Q: The target is a DUF104 domain-containing protein from Chloroflexota: MIYKVSYVVVGKKHPGEIINMDTPPRVGDRVQLGDEMFEITEVVDLMPPRGEFAYLHATCRPVKQTSSTTETEDH

The starting binder is a nanobody, numbered sequentially along its chain: QVKLQESGGGLVQPGESLTLSCAVSVRISDLLIMGWYRQAPGKQREMVASIFINGLTDYLDSVKGRFTVSRDNTKNTVKLQMNSLKPEDTAIYYCNAGRSPSSRVYLYWGQGTQVTVSS

Here is the predicted structure of the unmutated complex.
Amino acid sequence: MIYKVSYVVVGKKHPGEIINMDTPPRVGDRVQLGDEMFEITEVVDLMPPRGEFAYLHATCRPVKQTSSTTETEDH
Amino acid sequence: QVKLQESGGGLVQPGESLTLSCAVSVRISDLLIMGWYRQAPGKQREMVASIFINGLTDYLDSVKGRFTVSRDNTKNTVKLQMNSLKPEDTAIYYCNAGRSPSSRVYLYWGQGTQVTVSS
Repeated sequence: MIYKVSYVVVGKKHPGEIINMDTPPRVGDRVQLGDEMFEITEVVDLMPPRGEFAYLHATCRPVKQTSSTTETEDH
Repeated sequence: QVKLQESGGGLVQPGESLTLSCAVSVRISDLLIMGWYRQAPGKQREMVASIFINGLTDYLDSVKGRFTVSRDNTKNTVKLQMNSLKPEDTAIYYCNAGRSPSSRVYLYWGQGTQVTVSS
């Protein structure tokens, strides 16, 4: 099954992208579009599977630059 | 409900061009996907051309370079320019649209318009 995923970016100006995938994207996944990383917030089936491919819509937003550097202690 | 109305079909000779148009009853800027499918007698309906909300397009391999899908948000229409038509392009062509404002995606279909390319 080929998934033709249309990625639509919200929260900043970005053209998006259509990517052919072997597995469907899921909410919470990360995706790189160009040089930037995004988090998927919505996945919608635009055309139910028929034969060899399905269309999916994936809304995504910029990954927040929150540094959650947790010190790993060797204790 | 979303209503779709196709126009522009007809009978042509091989090598000629046709433009299909689809009038949409809702603002097309709210639609996740719009496009054209076709069904020839005895065959399954197949995707011909799609245009997504982000403006990107996808085409059936056998029509790439000959067909162009476009939309006009001001006129609320989706168009399919069909050039270099071949007898194998003979089919009923359906406009379709995908909408998700109510938490479910609904696919809406027009009634179809006949395109016949004489052999």

Where do they meet?

A: All structures and binding outcomes here come from computation, not measurement. The site lies mostly on the target's strands. Target Leu46, Met47, Ile18 and Tyr55 offer surfaces for hydrophobic packing, while its Lys4, Ser6 and Glu42 are polar. The nanobody uses all three CDR loops, plus framework Tyr37 and Met47.

Q: The first candidate changes the binder by Leu32Phe, Phe52Tyr and Leu56Phe. Leu32, in CDR1, rests on target Leu46 and His57. In CDR2, Phe52 meets target Ser6, Ile18, Leu46 and Tyr55, and Leu56 meets target Glu17 and Ile18. What happens?

A: Predicted affinity decreases sharply, and no reliable complex emerges. All three side chains grow, so crowding is a possible cause.

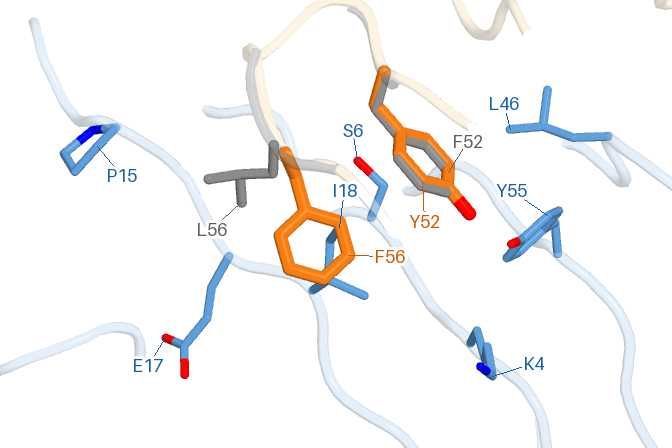
Phe52Tyr and Leu56Phe overlaid on the earlier pose near target Ile18, Leu46 and Tyr55, with old side chains gray, new ones orange and target residues blue. The close-ups each come from a single predicted structure, whose polar contacts are dashed; the text follows the consensus of the predictions, so the two can differ.

Q: What about Ile33Met, Leu56Gly and Val105Ala? Ile33, in CDR1, touches target Leu46 and Tyr55; Leu56 covers target Glu17 and Ile18; Val105, in CDR3, lies along target Val44, Asp45 and Leu46.

A: There is a large decrease in predicted affinity, and the binding mode becomes uncertain. Glycine removes a whole packing side chain, though the blame cannot be divided.

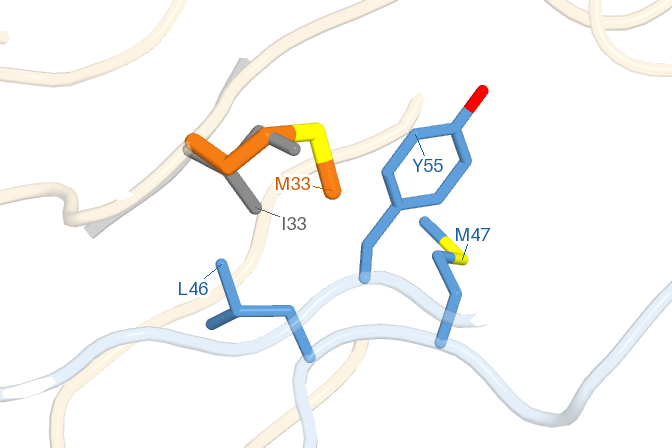
Ile33Met beside target Leu46, Met47 and Tyr55.

Q: Next come Leu56Ile, Thr57Lys, Ser100Tyr and Val105Asp. Leu56 and Val105 make the contacts just described, while Thr57 grazes target Ile18 and Ser100, in CDR3, grazes target Val44.

A: Predicted affinity decreases steeply, with no dependable placement. One suspect is Asp105, which would bring negative charge near target Asp45 and nonpolar Leu46.

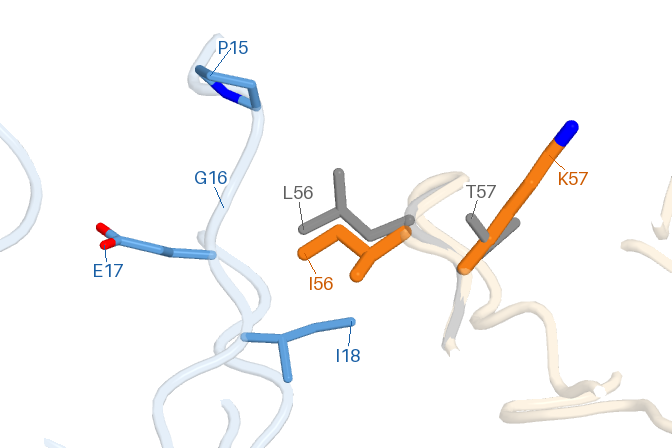
Leu56Ile and Thr57Lys overlaid on the earlier pose near target Glu17 and Ile18.

Q: And Pro101Val alone, at a CDR3 position with no lasting target contact?

A: It brings a large decrease in predicted affinity and an uncertain pose. Contacts do not explain this; proline restricts the backbone, so loop shape may matter in this setting.

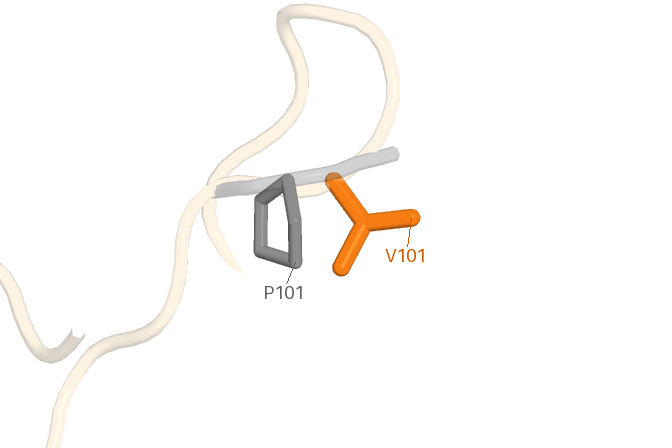
Pro101Val overlaid on the earlier pose, with no target residue close enough to draw.

Q: How does Met34Ser fare? This CDR1 methionine also makes no consistent contact.

A: Predicted affinity decreases, and the complex is poorly defined. Any effect is presumably indirect, since this position usually faces a nanobody's core.

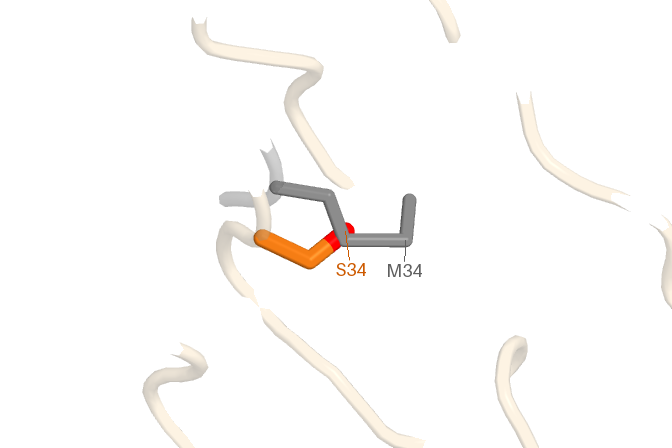
Met34Ser, with no target residue nearby to draw.

Q: Suppose Leu32Phe joins Phe52Trp and Thr57Trp. Leu32 sits on target Leu46 and His57, Phe52 spans target Ser6, Ile18, Leu46 and Tyr55, and Thr57 brushes target Ile18.

A: Predicted affinity decreases greatly, leaving no trustworthy pose. Three bulkier aromatic side chains may be more than this strand surface accommodates.

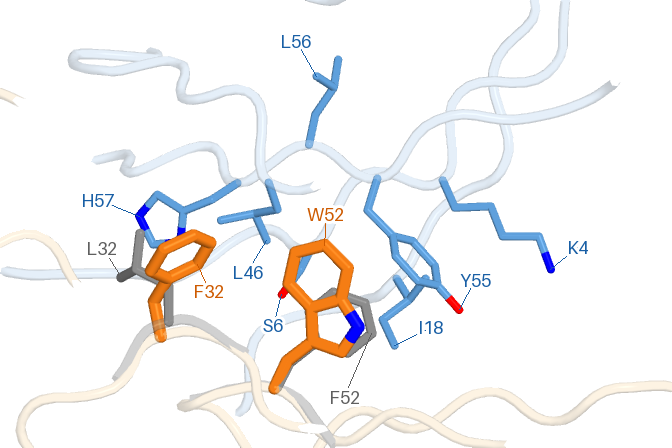
Phe52Trp and Leu32Phe overlaid on the earlier pose near target Ile18, Leu46, Tyr55 and His57.

Q: What of Leu32Trp, Phe52Tyr and Leu107Trp? The first two positions share target Leu46, and Leu107, in CDR3, leans on target Met47.

A: The decrease in predicted affinity is again large, and new contacts cannot be assigned. Added bulk could be responsible, at any of the three positions.

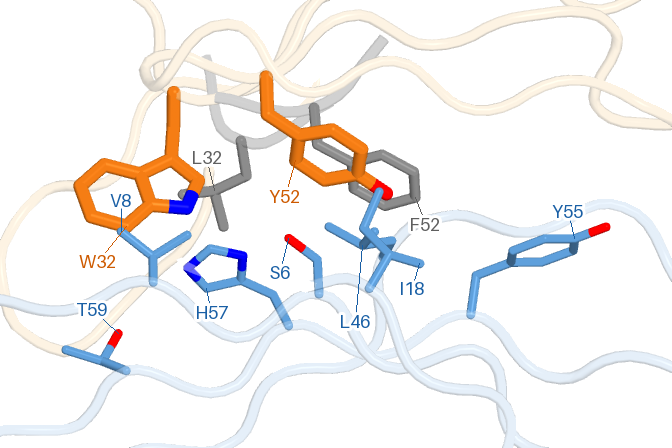
Phe52Tyr and Leu32Trp near target Ile18, Leu46, Tyr55 and His57.

Q: Another candidate has Ile33Met, Val105Ala and Leu107Gln. Ile33 contacts target Leu46 and Tyr55, Val105 the target's Val44 to Leu46 stretch, and Leu107 target Met47.

A: Predicted affinity decreases, with the docking unresolved. Polar glutamine may be a poorer partner than leucine for the target's methionine.

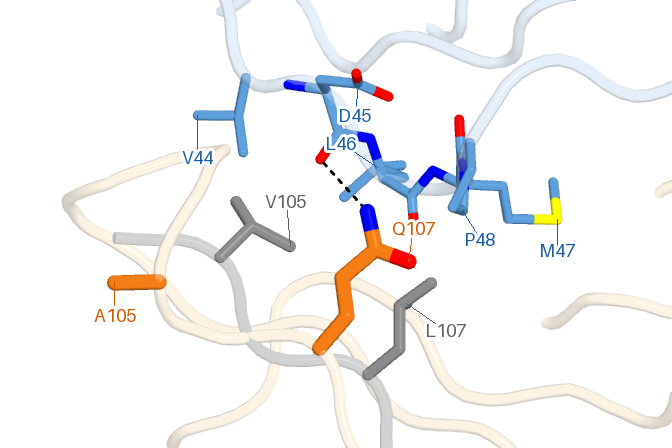
Leu107Gln and Val105Ala beside target Val44, Leu46 and Met47.

Q: And Asn54Gly with Val105Ala and Leu107Gln, at those same CDR3 contacts? Asn54, in CDR2, hydrogen-bonds to target Ser6 and the Tyr7 backbone, and touches target Val8.

A: This gives a steep decrease in predicted affinity and no credible pose. Glycine may loosen CDR2 while glutamine weakens packing, but neither effect is isolated.

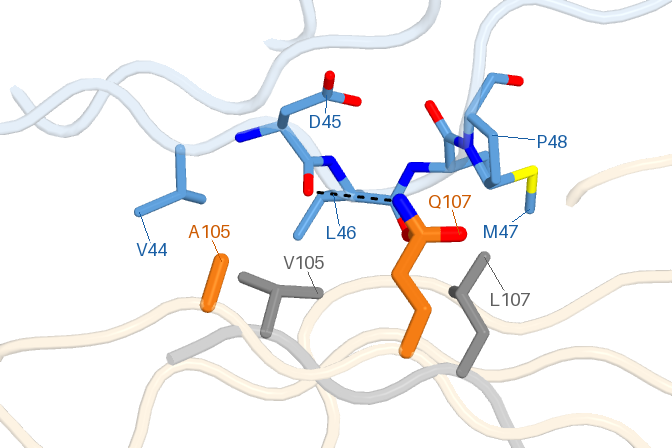
Leu107Gln and Val105Ala along target Val44 to Pro48.

Q: What follows from Leu32Asn, Phe52Trp, Leu56Ile and Leu107Ser? The original residues cover target Leu46, Ile18 and Met47, among others.

A: Predicted affinity decreases heavily, and the binder finds no clear position. Two leucines turn polar, which probably sacrifices hydrophobic packing.

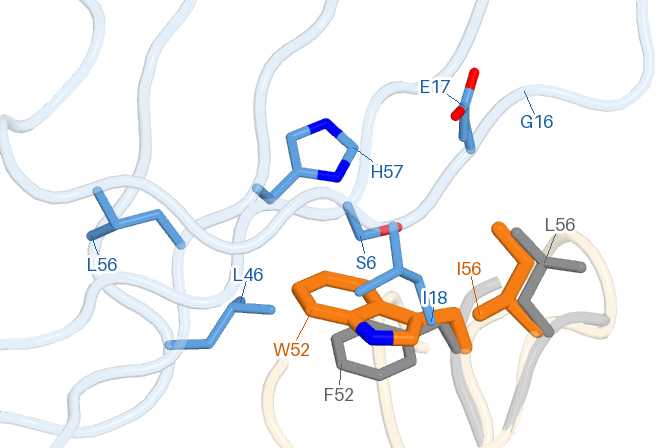
Phe52Trp and Leu56Ile overlaid on the earlier pose near target Glu17, Ile18 and Leu46.

Q: Consider Ser50Ala, Phe52Tyr, Asn54Gly and Ser100Lys. Ser50, in CDR2, hydrogen-bonds to target Tyr55, which Phe52 also touches; Asn54 bonds to target Ser6 and Tyr7; Ser100 skims target Val44.

A: A large decrease in predicted affinity follows, without a settled complex. Alanine and glycine cannot make those side-chain hydrogen bonds, which may contribute.

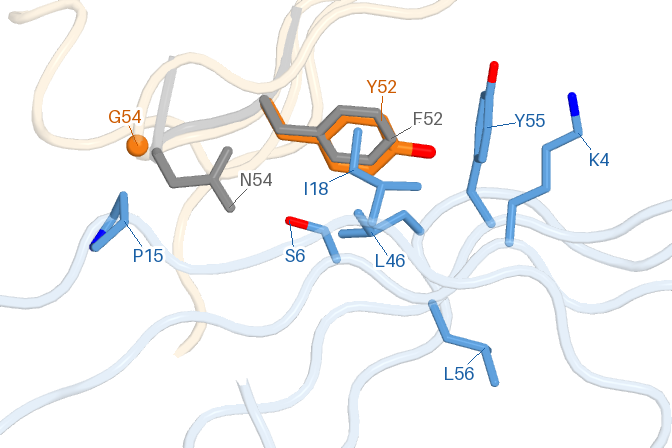
Phe52Tyr and Asn54Gly overlaid on the earlier pose near target Ser6, Ile18 and Tyr55.

Q: How about Leu32Val, Ser100Gln and Val105Pro? Leu32 reaches target Leu46 and His57, while Ser100 lightly touches target Val44 and Val105 rests on target Val44 to Leu46.

A: Predicted affinity decreases sharply, and the pose is unreliable. Valine may be too short, or proline may distort CDR3. The starting sequence remains the best design so far.

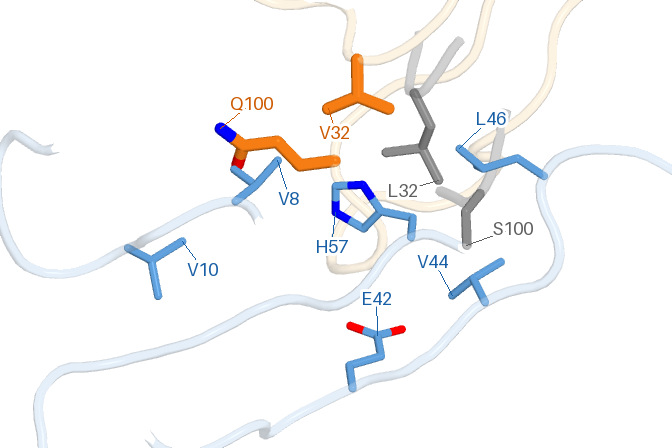
Leu32Val and Ser100Gln near target Glu42, Val44, Leu46 and His57.

Q: Next are Ile33Met, Asn54Ser, Gly98Ala and Val105Ala. Ile33 and Val105 both touch target Leu46, Asn54 bonds to target Ser6 and Tyr7, and Gly98, in CDR3, has no regular contact.

A: Predicted affinity increases, making this the best design so far, and all four changes carry forward. Met33 retains target Leu46 and Tyr55, Ala98 gains contact with Leu46, and Ala105 keeps only Leu46. Ser54 loses the hydrogen bonds and just brushes target Ser6, Val8 and Pro15, so those bonds appear dispensable here. Closer packing around Leu46 may help, but no one change earns the credit: Met33 and Ala105 also appear in candidates that fare worse.

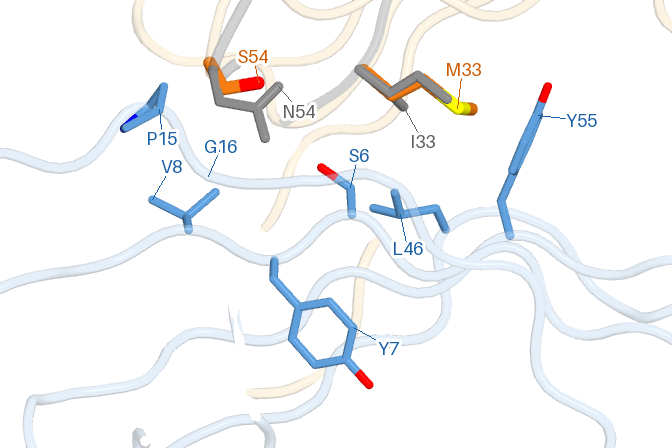
Asn54Ser and Ile33Met near target Ser6, Val8, Leu46 and Tyr55.

Q: On that design, what does Leu56Tyr do? The leucine lies against target Glu17 and Ile18.

A: Predicted affinity decreases greatly, and the pose loses definition. This change stands alone, suggesting that leucine's size and shape suit the spot, consistent with the earlier phenylalanine, glycine and isoleucine candidates.

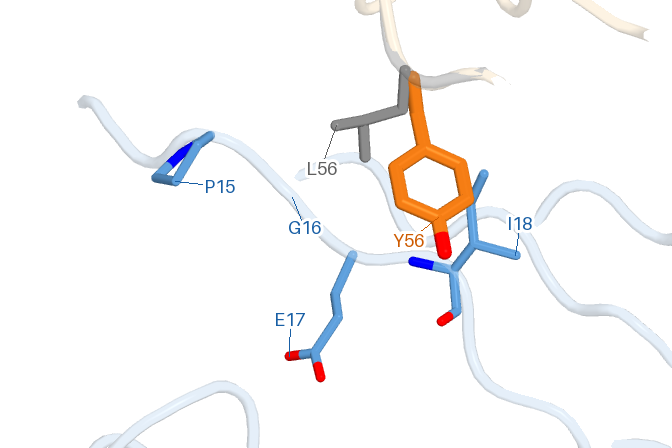
Leu56Tyr overlaid on the earlier pose beside target Pro15 to Ile18.

Q: And Phe52Thr, Leu56Tyr, Arg104Lys and Ala105Glu? Phe52 and Leu56 share target Ile18, Arg104 in CDR3 grazes target Val44 and Asp45, and Ala105 touches target Leu46.

A: Against the best design so far, the decrease in predicted affinity is large, with no clear binding mode. Tyr56 alone could account for it; losing the Phe52 ring or placing glutamate near target Asp45 may add to it.

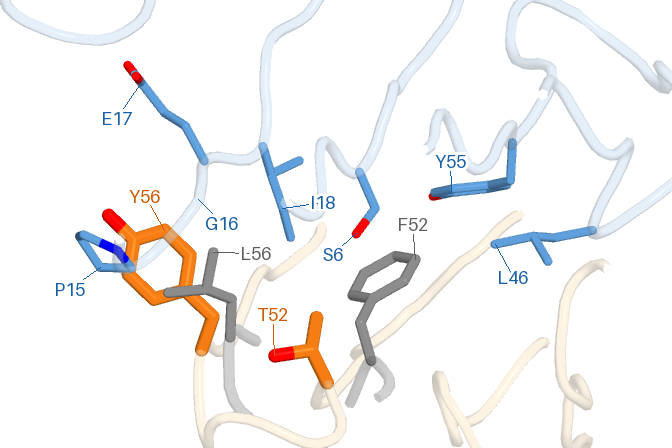
Phe52Thr and Leu56Tyr near target Glu17, Ile18, Leu46 and Tyr55.

Q: What does Met34Ser do in the current background, where the methionine still has no lasting target contact?

A: Predicted affinity increases, and the change is kept. Ser34 makes no consistent contact either, so the interface offers no explanation. The same change lowers predicted affinity in the starting design, so its effect seems to depend on the surrounding sequence.

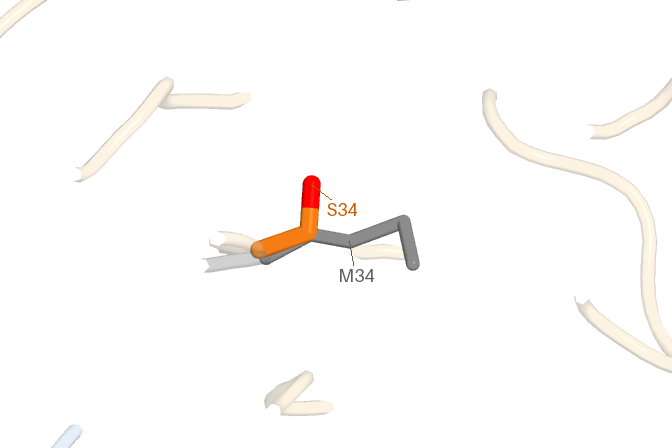
Met34Ser, with no target residue within drawing range.

Q: Then come Ile28Thr, Ser100Lys and Pro101Val. Ile28, in CDR1, and Pro101 have no regular target contact, and Ser100 brushes target Val44.

A: These bring an increase in predicted affinity, and all three are kept. Lys100 forms a salt bridge with target Glu42, while Thr28 and Val101 still lack consistent contacts. The charge pair is a plausible reason, though not isolated. Context seems to matter again, since Ser100Lys in another combination and Pro101Val alone both accompany losses on the starting design.

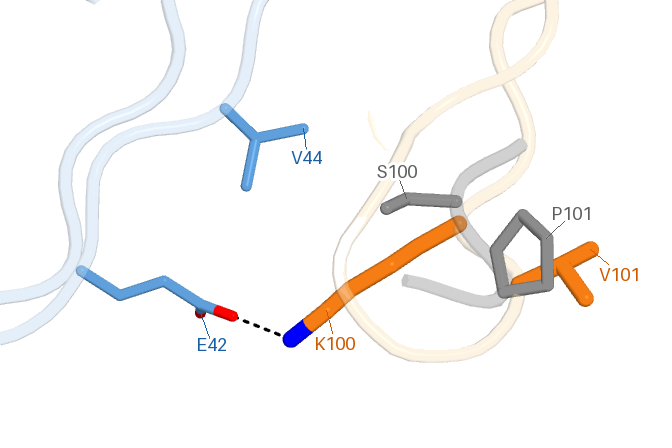
Ser100Lys and Pro101Val with target Glu42 and Val44.

Q: Which design is best overall?

A: That last one, with a confidently modelled interface and predicted affinity far above the start. It carries Ile28Thr, Ile33Met, Met34Ser, Asn54Ser, Gly98Ala, Ser100Lys, Pro101Val and Val105Ala.

Its sequence is: QVKLQESGGGLVQPGESLTLSCAVSVRTSDLLMSGWYRQAPGKQREMVASIFISGLTDYLDSVKGRFTVSRDNTKNTVKLQMNSLKPEDTAIYYCNAARKVSSRAYLYWGQGTQVTVSS

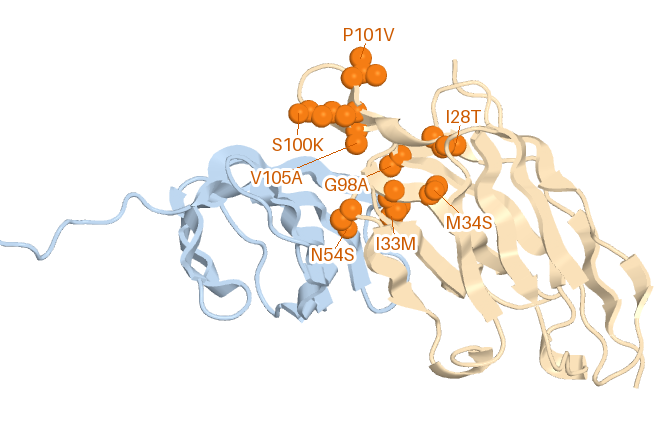
The whole final complex, with the target pale blue, the binder pale orange and side chains that differ from the start as orange spheres.

Q: What does this target want from a binder?

A: The predictions favor closely fitted hydrophobic side chains over target Leu46, Tyr55 and Ile18, supplied by binder Leu32, Met33, Phe52 and Leu56. Binder Tyr37 and Leu107 cover target Met47, and the binder's own Met47 meets target Phe53 and Tyr55. Polar partners complete the fit: binder Ser50 and Asp58 hydrogen-bond to target Tyr55, Asp58 pairs with target Lys4, and binder Lys100 pairs with target Glu42. Small residues at binder positions 54, 98 and 105 are compatible with this arrangement.

The predictions disfavor tyrosine at binder position 56 most directly. Larger rings at 32 or 52, polar residues at 32 or 107, and acids at 105 also look unfavorable, though only in combinations. Changes away from the interface, as at 34 and 101, need judging afresh in each background.